Reshaping a minibinder against WhiA

The surface this binder covers is a stretch of helices and connecting loops, where exposed backbone lies alongside polar and charged side chains. It belongs to WhiA, a probable cell division protein from Actinomycetes. All structures and effects described here come from computational predictions of the interface, not from measurements.

The target sequence: MALTADVKGELVAIVSRKNTVRAAELATILRFSGGLHIISHRLAVEVELDSAPLATRVRRDLAELYGVRSEGSIVSAGGSRRTTSWLVRVVEGGDTLARQTGLLDQRGRPVRGLPNRLTTGSREELAAVWRGAFLAQGSLTDPGRSAALEVVCPGNEAAMAIVGAAGRLGIQAKSREVRGVHRVASATARASARC

The starting binder, 84 residues long: MPKARVIMLEDGSFHLRLREGDKQVNFQYFDNELYRMTKNGSVLIDKNSELYKIAKKLSEKYKGKDAFPAPDELLEAVKKILNQ

The two are predicted to dock like this:
């Protein structure tokens, strides 16, 4: 767990000079850890993150890439929740943000995977997809396991998207489902997660 | 210090954020549509409007750039909409 936090800390500090690459990373974070909610009769985009630096980075990306304001809050551990998390919420502009980031399609219908343009993009964009997925839901396993890196996915479509991205990057990754939870694993070393 | 910038993606989508006093106004262009962000939702800007036509030309002309100061033509068209 400490290794995972260290790697995520390094990845959060990596900010591309290209807006499209930053947007790919953000869209993937929203897909993997976020969702849509109705708040005060408005469609809102909300994401739950496991670190304050990541939440700060996401809020910065939302403001800079899409010009939307966000609210930050903390959800304390308790009850069924084992750890503290940071919520980032966009109410004003949430509907267009959801379409632009691929949570909704062009007709406003919910989407379960990633937009096709992200999964068919440049190597930089594909690396950003993997970086976003790992930042959102990634972990590193102990030595002696068959896989060094694992990402918990919100569903099969998202899992297949990052498997496809890995293939285009020349990285072996496999998906599996355990008790309804889709996971993508790779034996690829920590350096690939830094791409 | 510029008060307004266009932030653009490689596909030609962009947003323009303006500050008027303490208020922030955001216009977003994507999927060949232009929206004004409001507290009550996003308002689609008429494709026959001067503002839409300027936004479409800007998207086509500067597709692939990341950020730049909003051209005066765009700012003037926005001001006309905001004063209505």
């Amino acid at each position: 767990m400490a290794l995972t936090a260290d790697v995520k800390g390094e990845l959060v500090a990596i900010v591309s000079r290209k807006n499209t690459v930053r947007a790919a990373e953000l869209a993937t974070i929203l897909r993997f850890s976020g969702g849509l909610h109705i708040i005060s009769h408005r469609l809102a985009v909300e994401v739950e993150l496991d670190s304050a630096p990541l939440a700060t980075r996401v809020r910065r990306d939302l403001a800079e890439l899409y010009g939307v304001r966000s609210e930050g809050s903390i959800v304390s551990a308790g009850g069924s929740r084992r750890t503290t998390s940071w919520l980032v919420r966009v109410v004003e502009g949430g509907d267009t943000l959801a379409r632009q980031t691929g949570l909704l399609d062009q007709r406003g219908r919910p989407v379960r995977g990633l937009p096709n343009r992200l999964t068919t993009g440049s190597r930089e964009e594909l690396a950003a997809v993997w970086r976003g997925a790992f930042l959102a839901q990634g972990s590193l396993t102990d030595p002696g396991r068959s896989a060094a890196l694992e990402v918990v996915c919100p569903g099969n479509e998202a899992a297949m998207a990052i498997v496809g991205a890995a293939g285009r990057l020349g990285i072996q990754a496999k998906s599996r489902e355990v008790r309804g939870v889709h996971r993508v694993a790779s034996a690829t070393a920590r350096a690939s997660a830094r791409c | 210090m510029p008060k307004a910038r266009v932030i653009m993606l490689e596909d030609g989508s962009f947003h323009l954020r303006l500050r008027e006093g303490d208020k922030q106004v955001n216009f977003q262009y994507f999927d060949n549509e232009l929206y004004r962000m409001t507290k009550n939702g996003s308002v689609l800007i008429d494709k026959n409007s001067e503002l839409y036509k300027i936004a479409k030309k800007l998207s086509e002309k500067y597709k692939g750039k990341d950020a730049f100061p909003a051209p005066d033509e765009l700012l003037e068209a926005v001001k006309k909409i905001l004063n209505q």

The binder meets WhiA mainly with its strands. Binder H15, R17 and N26 hydrogen bond to the target backbone between A63 and G67. Binder F30 and Y35 rest on the target helix bearing T96 and R99, while binder D31 and E33 pair with that arginine. This design is our first lead, and each variant is built from the current lead and compared with it.

We begin with R17L, Q24Y and D31L. The predicted verdict is a badly impaired binder. Leucine cannot keep position 17's hydrogen bond to target A63 or position 31's salt bridge to target R99, and the tyrosine finds no stable partner. Losing the salt bridge is a plausible cause, though the mutations cannot be separated.

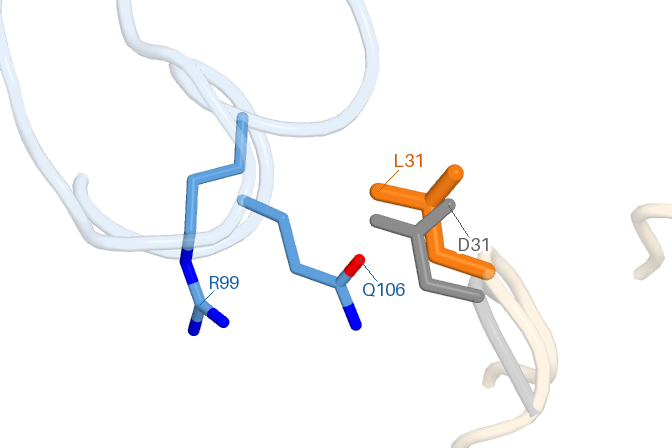
D31L near target R99 and Q106, with the old side chain gray, the new one orange and target residues blue. In every panel, a dashed line is a polar contact in that particular model; the text goes by what most predictions agree on, which may be fewer bonds.

With E10L and Y35H, predicted binding worsens sharply. The new residues still touch target T20 and T96, respectively, but position 10's backbone hydrogen bond to T20 and position 35's bond to target R99 disappear. Binder Q28 and S42 also lose hydrogen bonds, suggesting a wider disturbance.

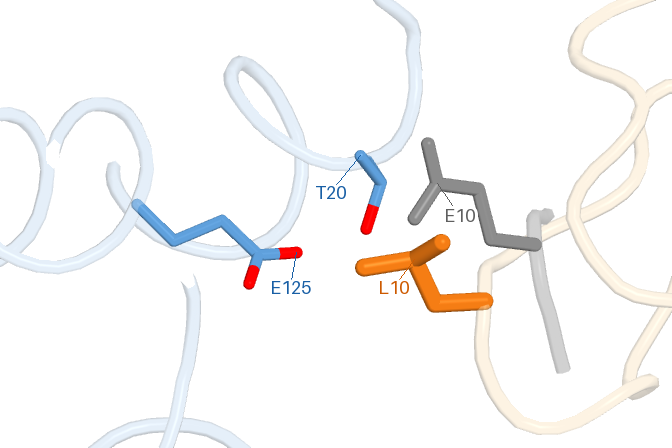
E10L beside target T20 and E125.

My read on N26D with F30Y is a large expected loss in affinity. The variant has no reliable placement on WhiA. One possible reason is that aspartate cannot donate hydrogen bonds as binder N26 may do to the backbone of target Y66 and G67. The tyrosine also adds a hydroxyl to a ring that lies against the target.

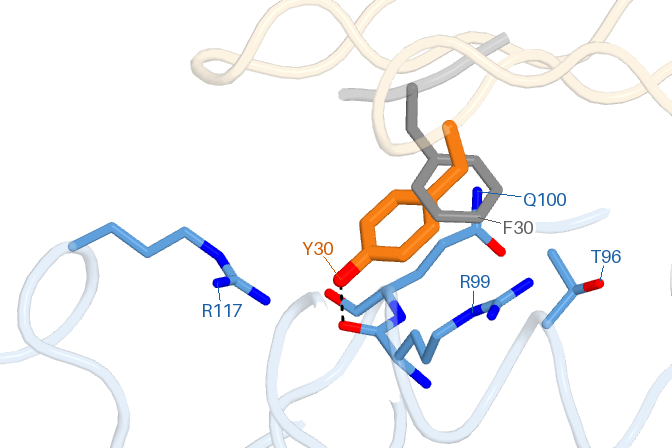
F30Y with target T96, R99, Q100 and R117.

I7V with Y35F is predicted to benefit binding, and becomes the current lead. Valine, like isoleucine, only grazes the target. Phenylalanine gives up the hydrogen bond to target R99 but stays against target T96, while binder M37 gains contact with target V68 and E92. The hydroxyl seems dispensable, though either mutation could supply the gain.

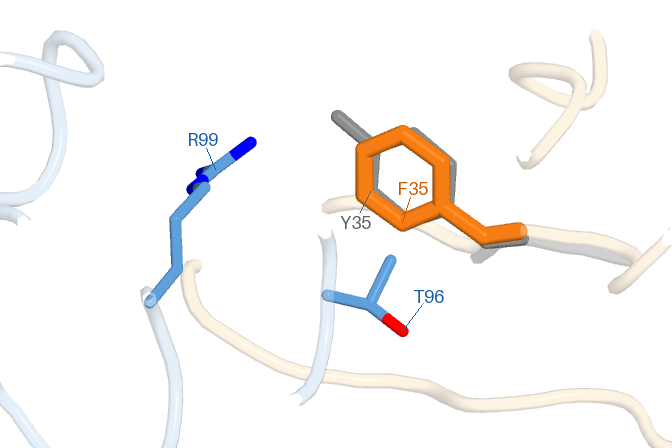
Y35F beside target T96 and R99.

For H15N, Q24R and D66N, the computed verdict is an impaired binder. The shorter binder N15 keeps its hydrogen bond to target L65 but loses touch with target G67, and binder R24 brings positive charge up to target R69. A new bond from binder N66 to the backbone of target R17 apparently does not compensate.

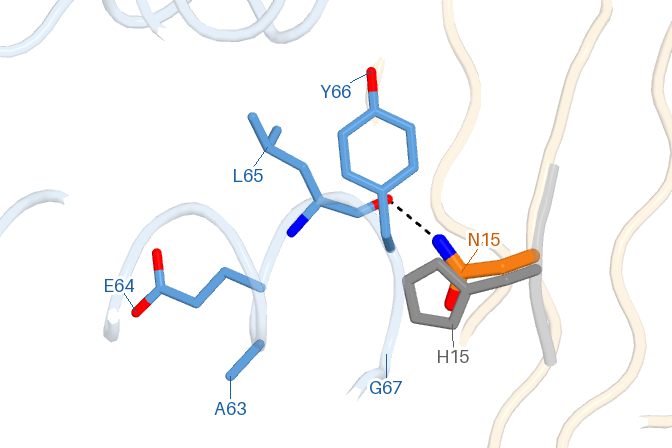
H15N along target residues A63 to G67.

With just H15N and Q24R, modelled binding also worsens, so the loss does not require D66N. Binder N15 again covers less of the target than histidine does, and binder R24 again meets a like charge. Either could be costly in this setting.

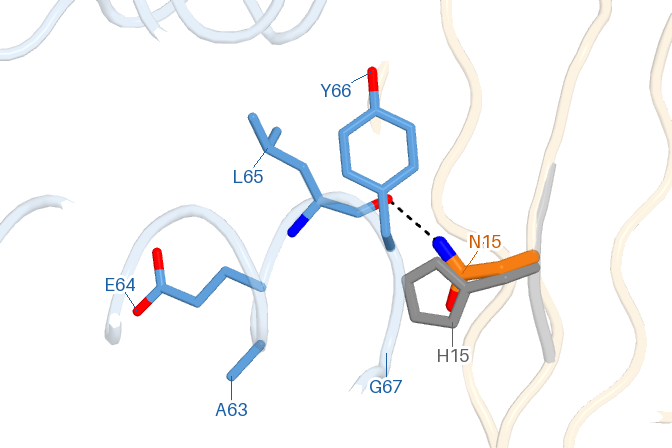
H15N with target A63, E64, L65, Y66 and G67.

F30W, F35Q and D66M together probably cost a great deal of affinity, going by the prediction. No dependable pose emerges. Both phenylalanines in the lead rest on target T96, so enlarging one and making the other polar may spoil that fit. The methionine also replaces a loop residue that touches target N19.

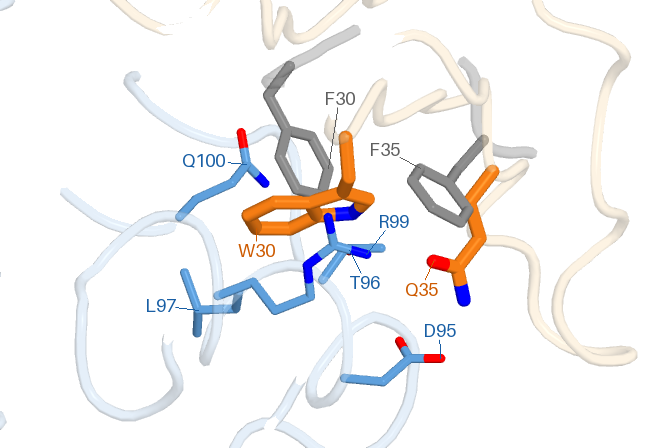
F30W and F35Q, laid onto the earlier design's pose, near target T96, R99 and Q100.

R17I with D66N is predicted to be highly detrimental. Isoleucine cannot reproduce the arginine's hydrogen bond to target A63, and asparagine removes a charge beside target N19. With the binder's placement uncertain, the contacts cannot say which matters.

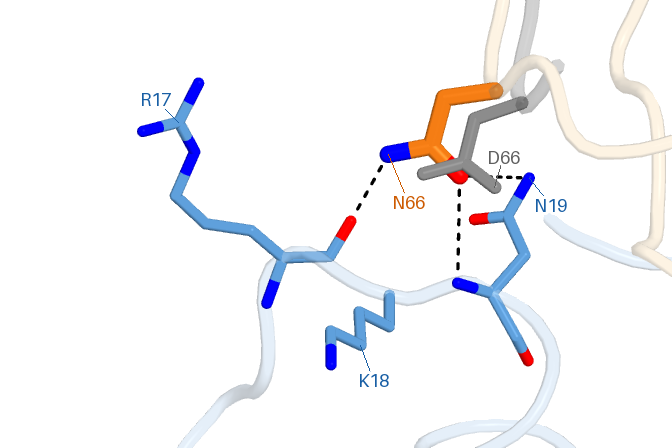
D66N beside target R17, K18 and N19.

For E10K with F35M, the predicted verdict is a badly impaired binder with no trustworthy pose. Lysine might seem a better neighbor for target E125 than glutamate, but any benefit is hidden. The charge reversal, or losing the ring on target T96, could be responsible.

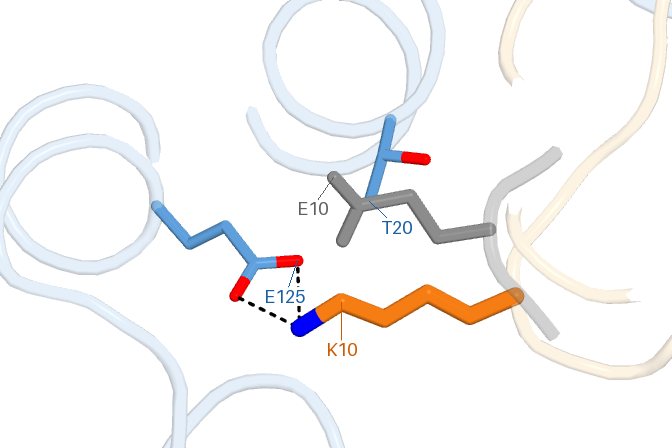
E10K beside target T20 and E125.

With H15N, R17I and N26V, predicted binding improves, and all three join I7V and Y35F in the current lead. Binder I17 and V26 lie against target G67 in place of residues that hydrogen bond to the target backbone. Binder N15 now reaches target Q100, and binder R19 takes over the bond to target A63. Glycine has no side chain, so it plausibly leaves room for branched nonpolar groups to settle close. H15N and R17I have both appeared in losing variants, a reminder that a combination's result need not apply to each member.

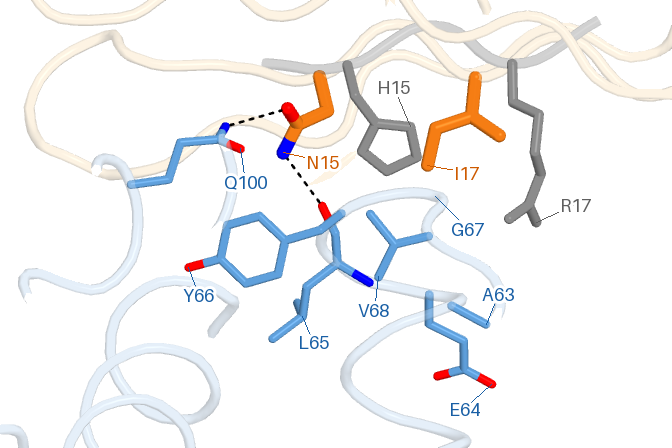
H15N and R17I with target A63 to V68 and Q100.

My read on V7M with M37T is a steep predicted loss in affinity, and the variant has no reliable pose. In the lead, binder V7 touches target N19 and L65, and binder M37 spans target V68, E92 and G93. Methionine may be too long for the first site, or threonine too short for the second.

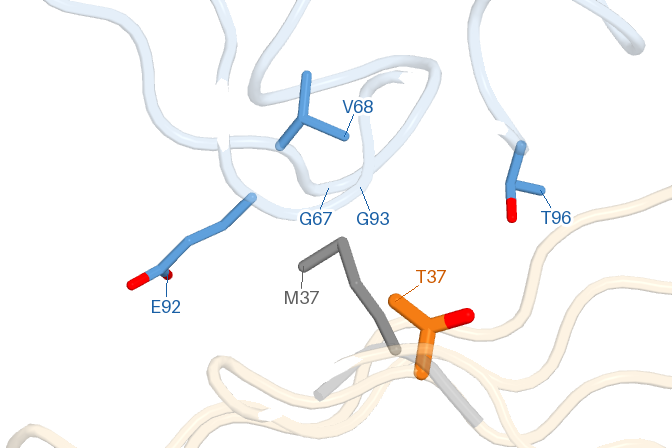
M37T near target V68, E92 and G93.

V7H, Q24W and D31M together are expected to be strongly detrimental. The placement is again uncertain. Binder positions 7 and 24 both gain bulk, which may crowd target L65 and G67, and methionine cannot keep the salt bridge to target R99.

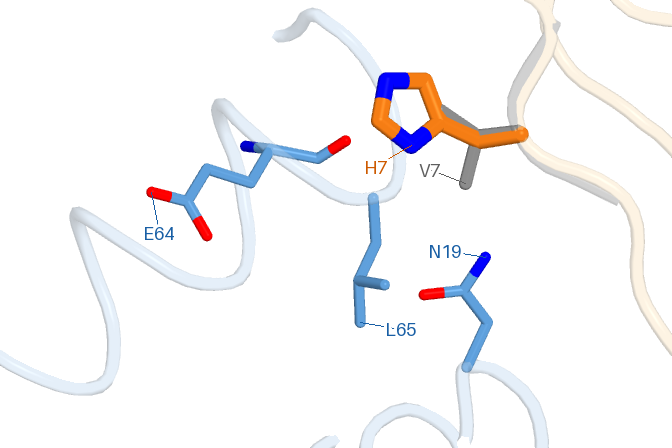
V7H, laid onto the earlier design's pose, near target N19, E64 and L65.

For S42D with D66N, the computed verdict is a much poorer binder, without a settled pose. Binder S42 hydrogen bonds to target D95 and T96, so an aspartate there may be repelled by D95. The change beside target N19 could also contribute.

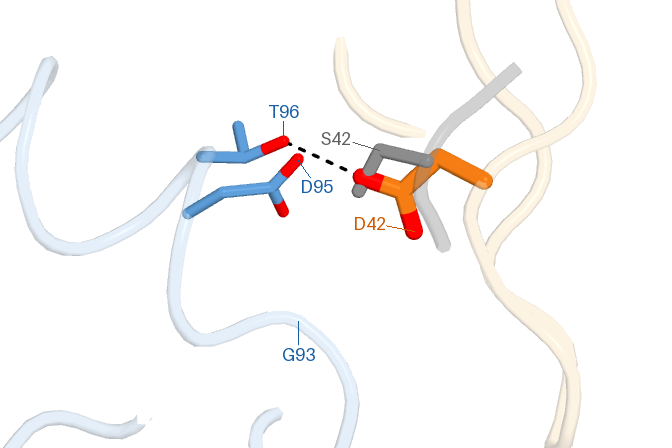
S42D with target G93, D95 and T96.

With Q24R and A67S, predicted binding improves, and this becomes the current lead. Binder R24 still sits near target R69, but unlike in earlier variants it also bonds to the backbone of target G67 and forms a salt bridge with target E92, which may offset the repulsion. Binder S67 adds a hydrogen bond to target N19, and binder E10 pairs with target R117. Neither mutation can take sole credit.

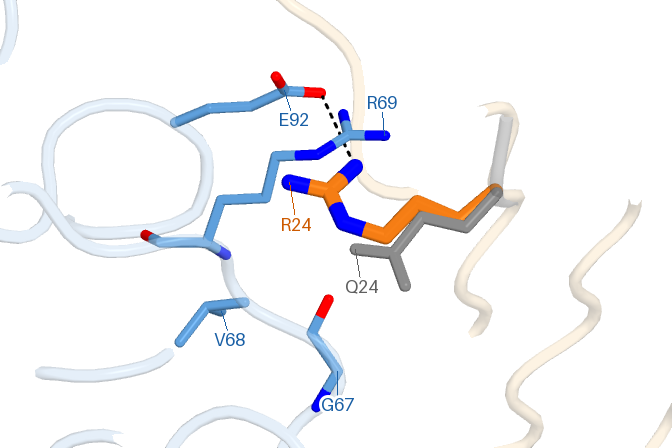
Q24R with target G67, V68, R69 and E92.

My read on R24K with S42L is a large predicted drop in affinity. Lysine only brushes the target and loses the salt bridge to target E92. Leucine stays against target T96 but gives up serine's hydrogen bonds. Either loss may matter, as may the vanished pairing of binder D31 with target R99.

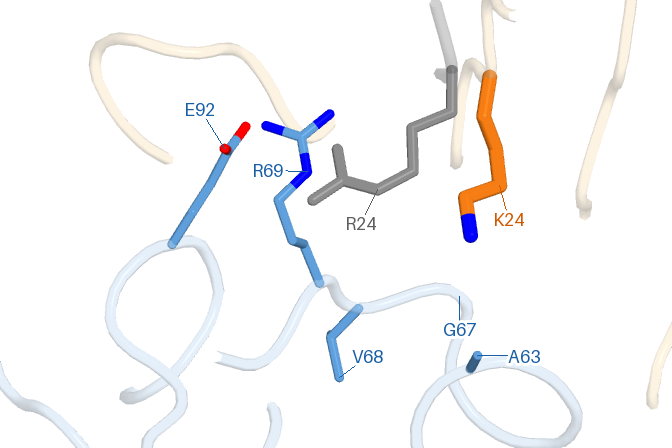
R24K near target A63, G67, R69 and E92.

V26I with F30Q is predicted to harm binding greatly. Isoleucine still lies against target G67, whereas glutamine loses the ring's contact with target T96 and R99. That makes position 30 the likelier cause, though it is not isolated.

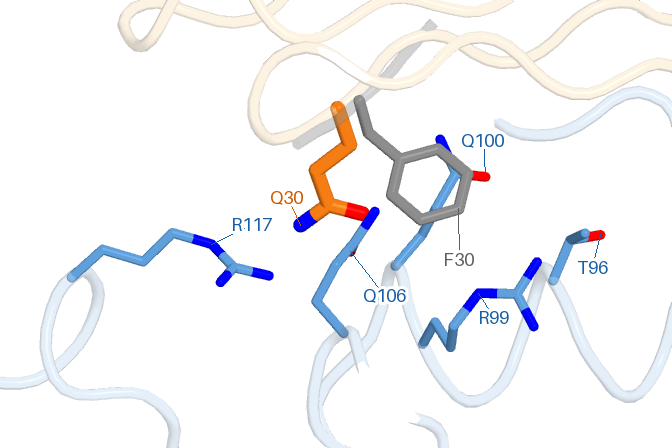
F30Q near target T96, R99, Q100 and Q106.

The best design carries I7V, H15N, R17I, Q24R, N26V, Y35F and A67S. It is predicted to bind far better than the start, with a confidently modelled interface.

Its sequence: MPKARVVMLEDGSFNLILREGDKRVVFQYFDNELFRMTKNGSVLIDKNSELYKIAKKLSEKYKGKDSFPAPDELLEAVKKILNQ

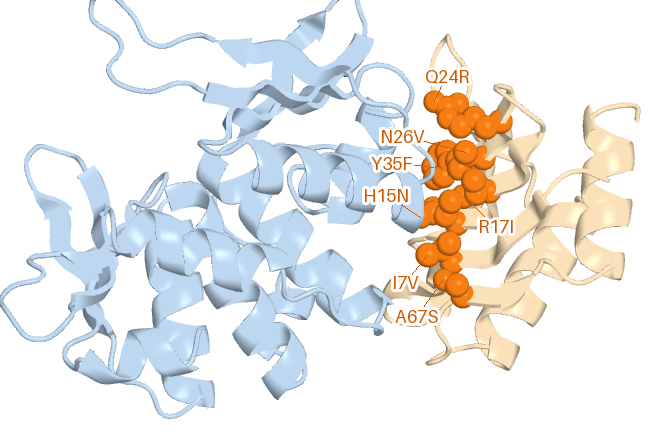
The final complex, with the target pale blue, the binder pale orange and side chains that differ from the start as orange spheres.

Against WhiA, the predictions favor phenylalanines at binder positions 30 and 35 over target T96, acidic residues at 31 and 33 facing target R99, and methionine at 37 beside target G93. Around target G67, they favor branched nonpolar residues at binder 17 and 26, together with asparagine at 15 and an arginine at 24 that reaches target E92. Serines at binder 42 and 67 suit target D95 and N19, and binder E10 suits target R117.

The predictions disfavor variants that remove the acids at binder 10, 31 or 66, put polar residues in place of the phenylalanines, or put longer side chains at 7 or 42. Because every variant combines mutations, these preferences are best read as a set.